User: The target is a thioesterase from Pseudomonadota.

Target sequence: MTAVSKDRHLVYTCHLPIRWGDMDAYGHVNNAMYFRYMEEARVQMVADWGAADIAAQHEGPVVITAGCTFLKSVVYPNNMRIDCYVGEPGRSSIMSYYELYASSDPEHMVCEGYAKIVWVDHREARSIAIPEKILETIVKRKV

Starting binder sequence: GIPFTVTLSDGSRYPAVAETWRDPDGWVNVLIEVQLSENLLFMHHKKARLPPGRSFTLDEIKEIAREAVEAELARRAN

A model of the two together, with the target as the first chain:
């Protein structure tokens, strides 16, 4: 297991198949696909917290920043394991962190990333407090 | 995308490229790619509510990039 910052807690693990079409002309998974893998893992993680479909709500979580660092190329056929971590929640936001591992070399991280999730009121275009039920569920998910 | 140089507080310089766009729901986005070394590529995405017709300026993009790169390098140094 890769060492994790002491301020981060594992809360979800996602497994995704790498598709042939995910590769670019150089024969490796396109860099843009890593953001898509992180997005899917995040959607599953947030759904696991009981947060409804992000796109369908008057209020809900929105990702306002995200980033990733590419460490090692990945080729098809393969599977991606994404370990999802969270930091300490603020009033309206929580940092999430992602470690990506390919099944062909599961001991070496291929990409690592982050995303800041903010709860917003879409009609008023402003942040709102993270619902207490969501905070309670996140605590239950800490590994 | 828009090529630029990320210049850190210590004077270090890294080549970068930015792309901006507005989502249908009104969020304005910037995606920044920074070549930290020959074999290390860093990407950072930010979005914000900005007035209609407004996008991130180059100065804003440079500051966003500087903050993101400094945070990433500090993390990697530990």
């Amino acid at each position: 297991m890769t060492a994790v910052s002491k301020d981060r807690h594992l809360v979800y693990t996602c497994h995704l198949p790498i598709r042939w079409g995910d590769m670019d002309a150089y024969g490796h998974v396109n860099n843009a696909m890593y953001f898509r893998y992180m997005e899917e893992a995040r959607v599953q993680m947030v759904a696991d917290w009981g947060a409804a479909d992000i796109a369908a709500q008057h209020e809900g979580p929105v990702v306002i920043t995200a980033g990733c660092t590419f460490l090692k190329s990945v080729v098809y056929p393969n599977n991606m394991r994404i370990d999802c971590y969270v930091g300490e929640p603020g009033r309206s936001s929580i940092m999430s962190y992602y470690e990506l591992y390919a099944s062909s070399d599961p001991e070496h991280m291929v990409c690592e990333g982050y995303a800041k999730i903010v709860w917003v009121d879409h009609r008023e275009a402003r942040s709102i407090a993270i619902p207490e039920k969501i905070l309670e569920t996140i605590v239950k998910r800490k590994v | 995308g828009i090529p630029f140089t990320v210049t850190l507080s210590d004077g270090s310089r890294y080549p970068a490229v930015a792309e901006t766009w507005r989502d249908p729901d009104g969020w304005v986005n910037v995606l920044i790619e920074v070549q930290l070394s020959e074999n290390l590529l860093f990407m950072h995405h930010k979005k914000a509510r900005l007035p209609p017709g407004r996008s991130f300026t180059l100065d804003e993009i440079k500051e966003i990039a500087r903050e993101a790169v400094e945070a990433e390098l500090a993390r990697r140094a530990n």

Reply: All structures and binding changes here are computed, not measured, and reflect how a structure prediction model rates each mutant's interface.

User: What happens if the binder takes Lys46Arg, Lys47Arg, Glu72Asp and Arg75Phe together?

Reply: They are predicted to impair binding severely. On the binder's fourth strand, the new arginines keep the lysines' contacts with the target's Thr65 and Ile64. On its helix, Asp72 still hydrogen-bonds to the target's Thr69, but Phe75 trades a salt bridge with Glu112 for contact with Arg8. Losing that charge pair may hurt, though no single mutation can be blamed from this mutant. The starting design remains the parent.

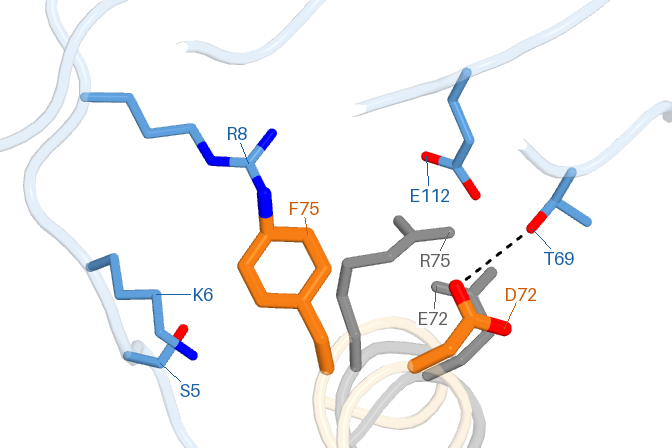
Arg75Phe and Glu72Asp with the target's Arg8, Thr69 and Glu112, showing old side chains in gray, new ones in orange and target residues in blue. In every panel, a dashed line is a polar contact in that particular model; the discussion ignores those that don't recur across predictions.

User: What about Leu31Phe, on the binder's third strand?

Reply: Predicted binding is essentially unchanged. Leucine and phenylalanine both rest against the target's Phe35, and the binder's Leu41 picks up contact with the target's Asn31. The ring seems to do much the same hydrophobic job here, and the parent stays.

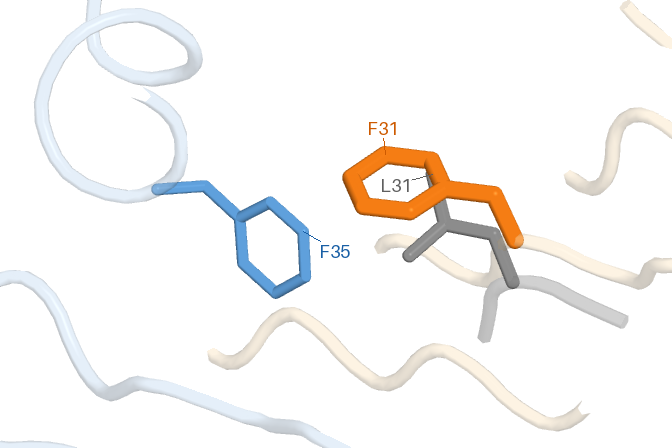
Leu31Phe beside the target's Phe35.

User: And His44Phe, on the fourth strand?

Reply: This is predicted to destabilize the complex greatly. His44 lies against the target's Tyr114 and hydrogen-bonds to it, a bond that phenylalanine's side chain cannot make. The mutant has no reliable docked position, however, so its contacts cannot confirm the cause. It is set aside.

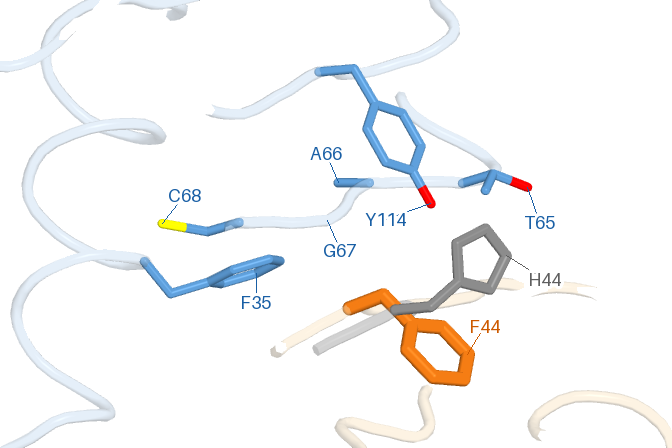
His44Phe with the target's Thr65, Ala66, Gly67 and Tyr114.

User: What does His45Gln do, one residue along?

Reply: It is predicted to improve binding. His45 holds the target's Ala66 through a backbone hydrogen bond. Gln45 keeps that bond and also reaches the target's Phe35, while the binder's Leu41 gains contact with Asn31. The flexible glutamine may settle against the aromatic ring more easily than histidine. This mutant becomes the parent.

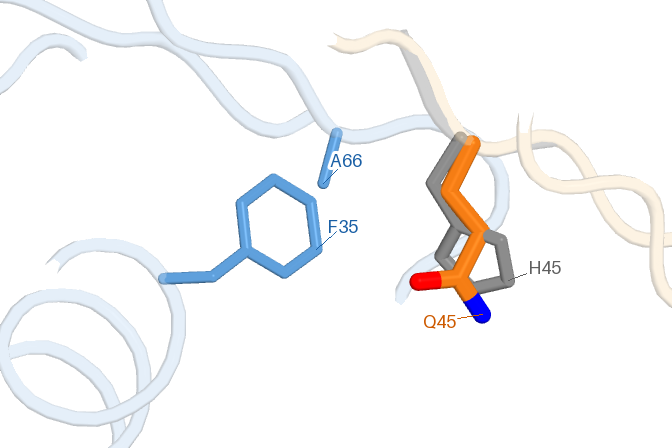
His45Gln near the target's Phe35 and Ala66.

User: How does Leu41Phe fare, on the same strand?

Reply: It makes little difference to predicted binding. Both residues touch the target's Phe70 and form a backbone hydrogen bond with it, but phenylalanine lacks leucine's contact with Asn31. The larger side chain brings no evident benefit in this setting, so Leu41 stays.

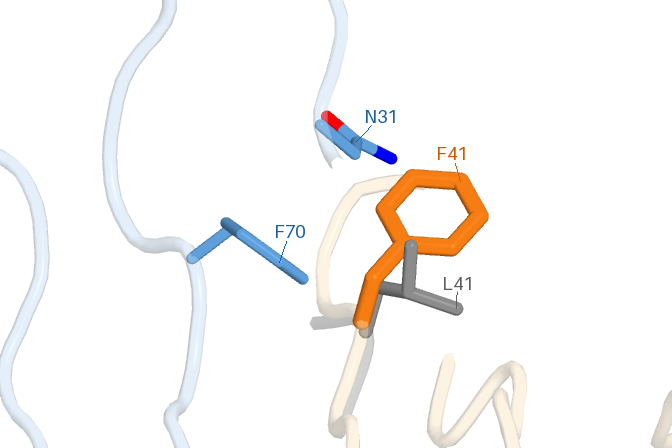
Leu41Phe with the target's Asn31 and Phe70.

User: What does His44Phe do now that Gln45 is present?

Reply: The mutation is predicted to impair binding. This time the complex can be modelled, and Phe44 sits against the target's Thr65 and Tyr114 as histidine does. The hydrogen bond to Tyr114 is missing, which plausibly costs something in this parent. His44 is retained.

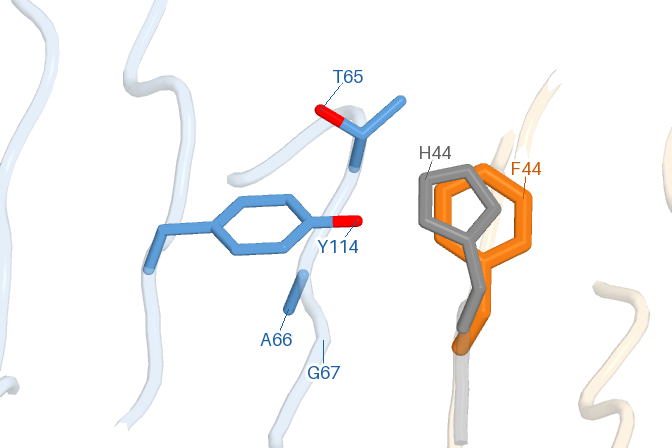
His44Phe beside the target's Thr65 and Tyr114.

User: And a smaller side chain there, His44Val?

Reply: Valine is predicted to destabilize the complex. It loses the hydrogen bond and only grazes the target's Thr65, Ala66, Gly67 and Tyr114. The binder's Phe42 also lets go of Tyr114, and its Lys46 of Thr65. Valine is probably too short to cover this patch, and the parent is unchanged.

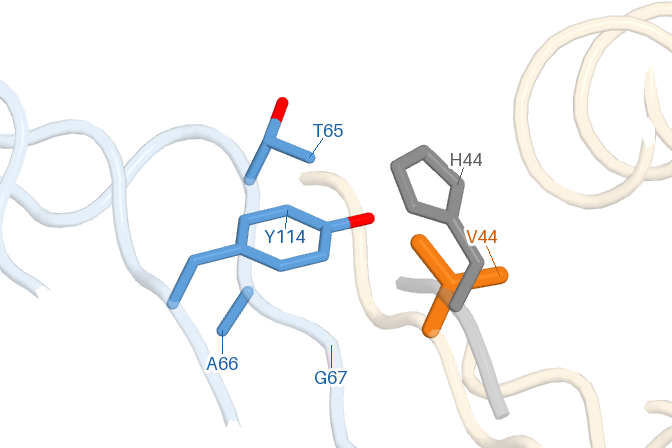
His44Val with the target's Thr65, Ala66, Gly67 and Tyr114.

User: What about Leu31Phe alongside Gln45?

Reply: Predicted binding stays about level. Leu31 has no consistent target contact in this parent, whereas Phe31 reaches Phe35. The binder's Met43 gains the target's Asn31 and Cys68 but loses Phe70. The packing appears to shift without a net benefit, so the mutation is not kept.

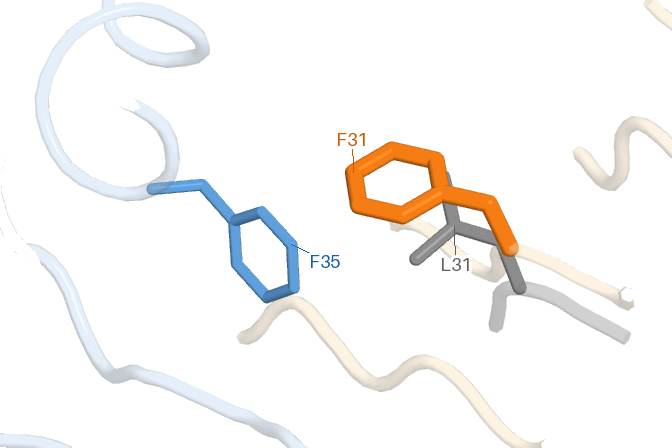
Leu31Phe and the target's Phe35.

User: What if Lys46Glu reverses a charge on the fourth strand?

Reply: No appreciable change in binding is predicted. Lys46 leans on the target's Thr65, while glutamate merely brushes Ile64 and Thr65, and the binder's His44 loses its Thr65 contact. The lysine has no salt bridge to the target, which may explain the tolerance. It stays in the parent.

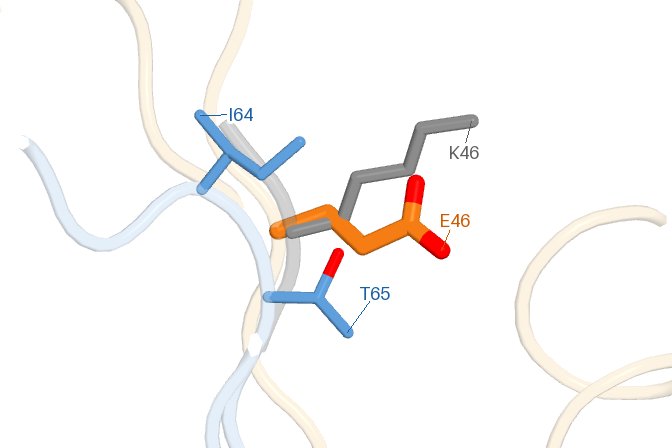
Lys46Glu near the target's Ile64 and Thr65.

User: How do Gly1Ser, Glu33Gln, Leu41Phe and His44Phe behave together?

Reply: The combination is predicted to stabilize the complex. Residue 1, in a loop, makes no steady target contact either way. Gln33, on the third strand, lightly meets the target's Ala32, where glutamate has no lasting contact. Phe41 keeps leucine's contacts with Asn31 and Phe70, and Phe44 lies against Thr65 and Tyr114 without histidine's hydrogen bond. The binder's Met43 gains Ala32 and loses Phe70, while its Phe42 loses Tyr114.

Neither phenylalanine helps alone in the previous parent, so their effects seem to depend on context, and the contacts do not single out a cause. All four mutations pass into the new parent.

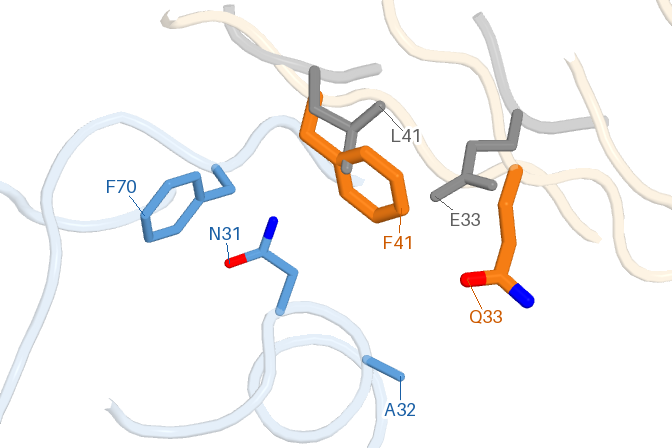
Leu41Phe and Glu33Gln with the target's Asn31, Ala32 and Phe70.

User: What does Leu31Phe do in this background?

Reply: Here it is predicted to improve binding. Either residue touches the target's Phe35, but with Phe31 the binder's Met43 adds contact with Asn31, and its Phe44 with Ala66. Since the same mutation is neutral in earlier parents, the ring probably helps by fitting with its changed neighbors. Phe31 is carried forward.

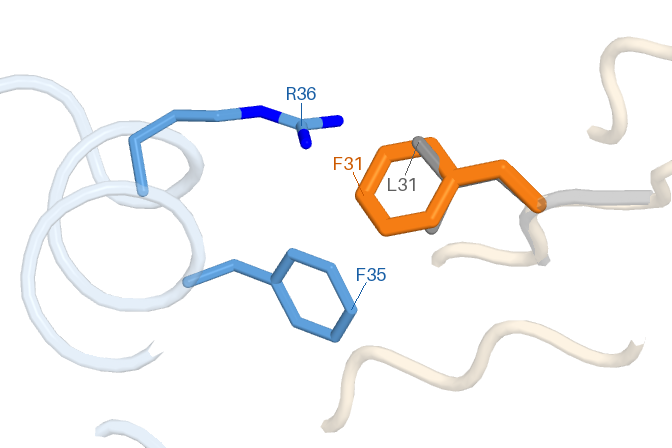
Leu31Phe next to the target's Phe35 and Arg36.

User: What about Phe44Val, Gln45Asn, Lys46Phe and Pro52Asp at once?

Reply: A large destabilization of the complex is predicted. In the parent, residues 44 to 46 cover the target's Thr65, Ala66, Tyr114 and Phe35, while Pro52 sits in a loop with no steady target contact. The mutant cannot be placed on the target with confidence. Altering three consecutive interface residues may disrupt the strand's fit, but their separate effects are unknown here. The parent stands.

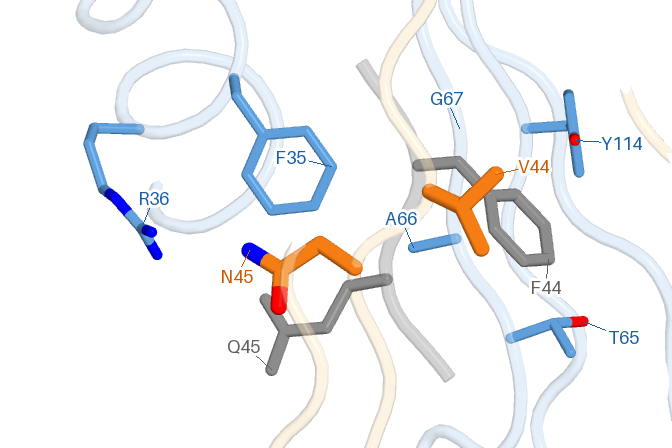
Gln45Asn and Phe44Val, with the mutant overlaid on the parent's pose, near the target's Phe35, Thr65, Ala66 and Tyr114.

User: How does a larger ring, Phe41Trp, fare?

Reply: Tryptophan is predicted to impair binding sharply. It keeps the contacts with the target's Asn31 and Phe70, including the backbone bond. Further along, though, the binder's Met43 loses Ala32 and Phe35, and its Phe44 loses Thr65. The bulkier ring may push the strand out of its best position, so Phe41 stays.

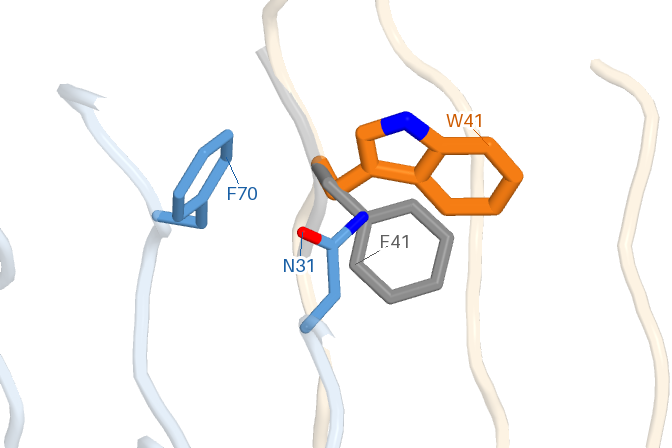
Phe41Trp with the target's Asn31 and Phe70.

User: And Gln45Asn by itself?

Reply: It is predicted to destabilize the complex. Asn45 keeps the backbone bond to the target's Ala66 and adds hydrogen bonds with Thr65 and the Ala66 backbone, but it no longer reaches Phe35. The binder's Trp27 also loses Ile64, and its Phe44 loses Thr65 and Ala66. The added bonds apparently do not make up for the lost packing, and Gln45 is retained.

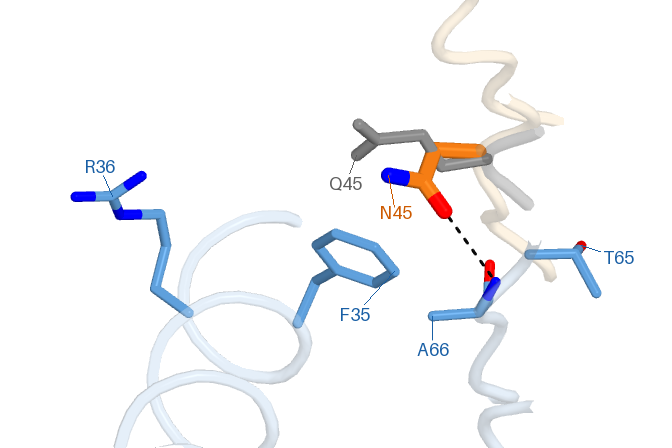
Gln45Asn among the target's Phe35, Arg36, Thr65 and Ala66.

User: What happens with Leu40Val, earlier in that strand?

Reply: The shorter side chain is predicted to impair binding. Leu40 nestles against the target's Thr69, whereas valine only skims Thr69, Phe70 and Leu71. The binder's Phe44 loses Ala66 as well. Leucine's extra reach seems to matter, and it remains in the parent.

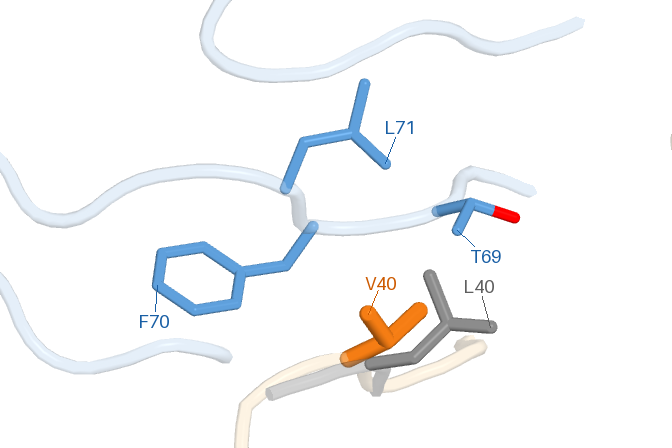
Leu40Val beside the target's Thr69, Phe70 and Leu71.

User: What about Lys47Arg alone?

Reply: The complex is predicted to be about as stable as before. Both residues hold the target's Ile64 through a backbone hydrogen bond, which does not require a particular side chain. That likely explains the lack of effect, and Lys47 stays.

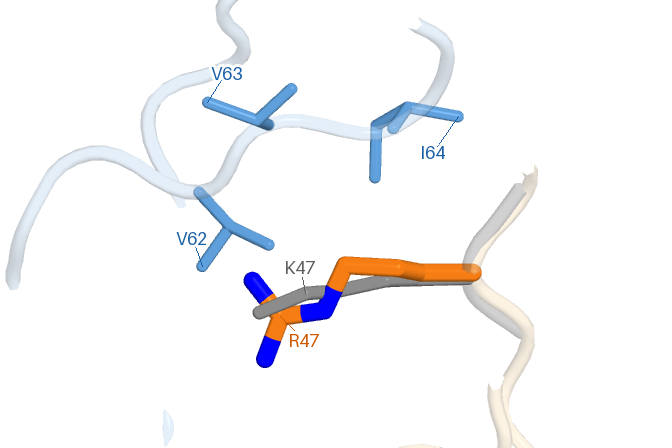
Lys47Arg near the target's Val62, Val63 and Ile64.

User: What if Phe41Leu restores the original residue?

Reply: The reversal is predicted to impair binding greatly. Leucine still touches the target's Asn31 and Phe70 and keeps the backbone bond, but the binder's Met43 loses Ala32 and Phe35, and its Phe44 loses Ala66. Although the two residues are interchangeable in an earlier parent, the surrounding packing now seems to rely on phenylalanine, which is kept.

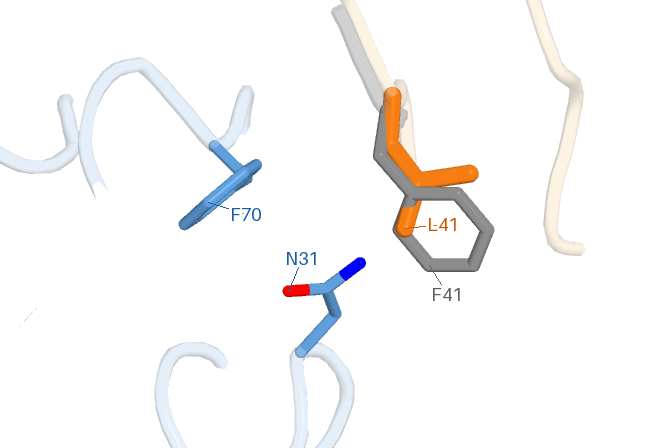
Phe41Leu with the target's Asn31 and Phe70.

User: And Glu72Asp alone, on the helix?

Reply: It is predicted to destabilize the complex severely. Asp72 still hydrogen-bonds to the target's Thr69 and no longer sits close to the like charge of Glu112, so the contacts do not explain the loss. The result suggests that this mutation may also contribute to the drop in the first mutant. Glu72 stays.

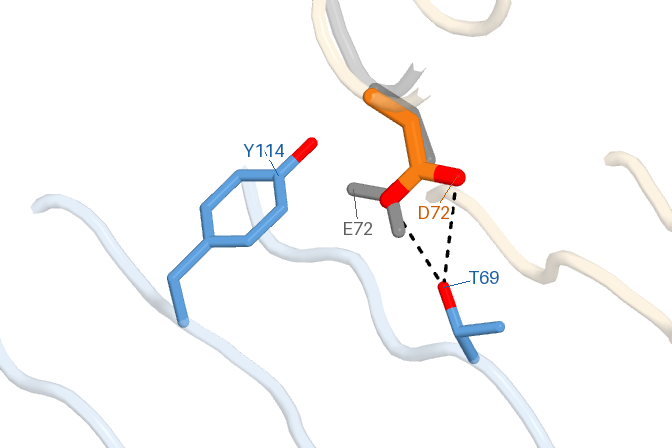
Glu72Asp near the target's Thr69 and Tyr114.

User: How does Gln33Met fare, on the third strand?

Reply: Methionine is predicted to impair binding. It presses against the target's Ala32, which glutamine only brushes, but the binder's Phe44 loses Ala66. The closer hydrophobic contact may come at the expense of the fit elsewhere. Gln33 is retained.

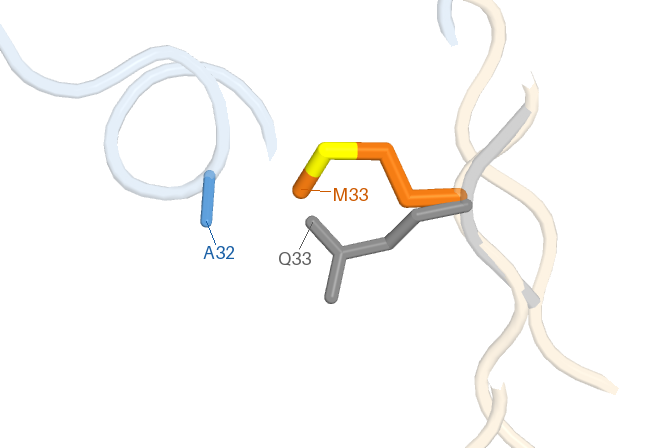
Gln33Met beside the target's Ala32.

User: Which design comes out best overall?

Reply: It is the parent carrying Gly1Ser, Leu31Phe, Glu33Gln, Leu41Phe, His44Phe and His45Gln. It is predicted to bind far better than the starting design, with a confidently modelled interface.

Final binder sequence: SIPFTVTLSDGSRYPAVAETWRDPDGWVNVFIQVQLSENLFFMFQKKARLPPGRSFTLDEIKEIAREAVEAELARRAN

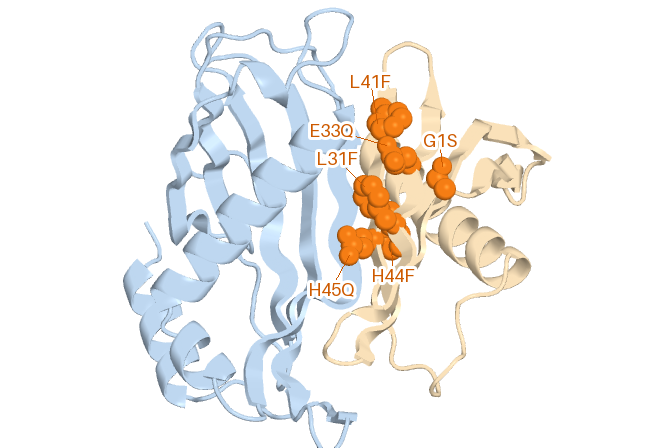
The whole final complex, with the target in pale blue, the binder in pale orange and the side chains that differ from the start as orange spheres.

User: What does this target want from a binder?

Reply: The predictions favor a strand paired with the target's own, with binder residues 41, 43, 45 and 47 making backbone hydrogen bonds to Phe70, Cys68, Ala66 and Ile64. Side-chain size matters along it: leucine at 40 against Thr69, phenylalanine at 41 against Asn31 and Phe70, and glutamine at 45 reaching Phe35. Position 44 appears to suit a ring over Thr65 and Tyr114, with histidine favored in the early parents and phenylalanine succeeding only alongside other mutations. Phe31, against the target's Phe35, likewise helps only once its neighbors have changed. Position 46 tolerates glutamate, and 47 tolerates arginine.

On the helix, the predictions favor glutamate at 72, bonded to Thr69. The binder's Trp27 against Val62 and Ile64, its Met43 against Asn31, Ala32, Phe35 and Cys68, and its Arg76 salt bridge to Glu112 also belong to the modelled interface, though none is tested by mutation.

The predictions disfavor shortening the side chains at 40, 44, 45 or 72, placing methionine at 33, and, in the final design, going either larger or smaller than phenylalanine at 41.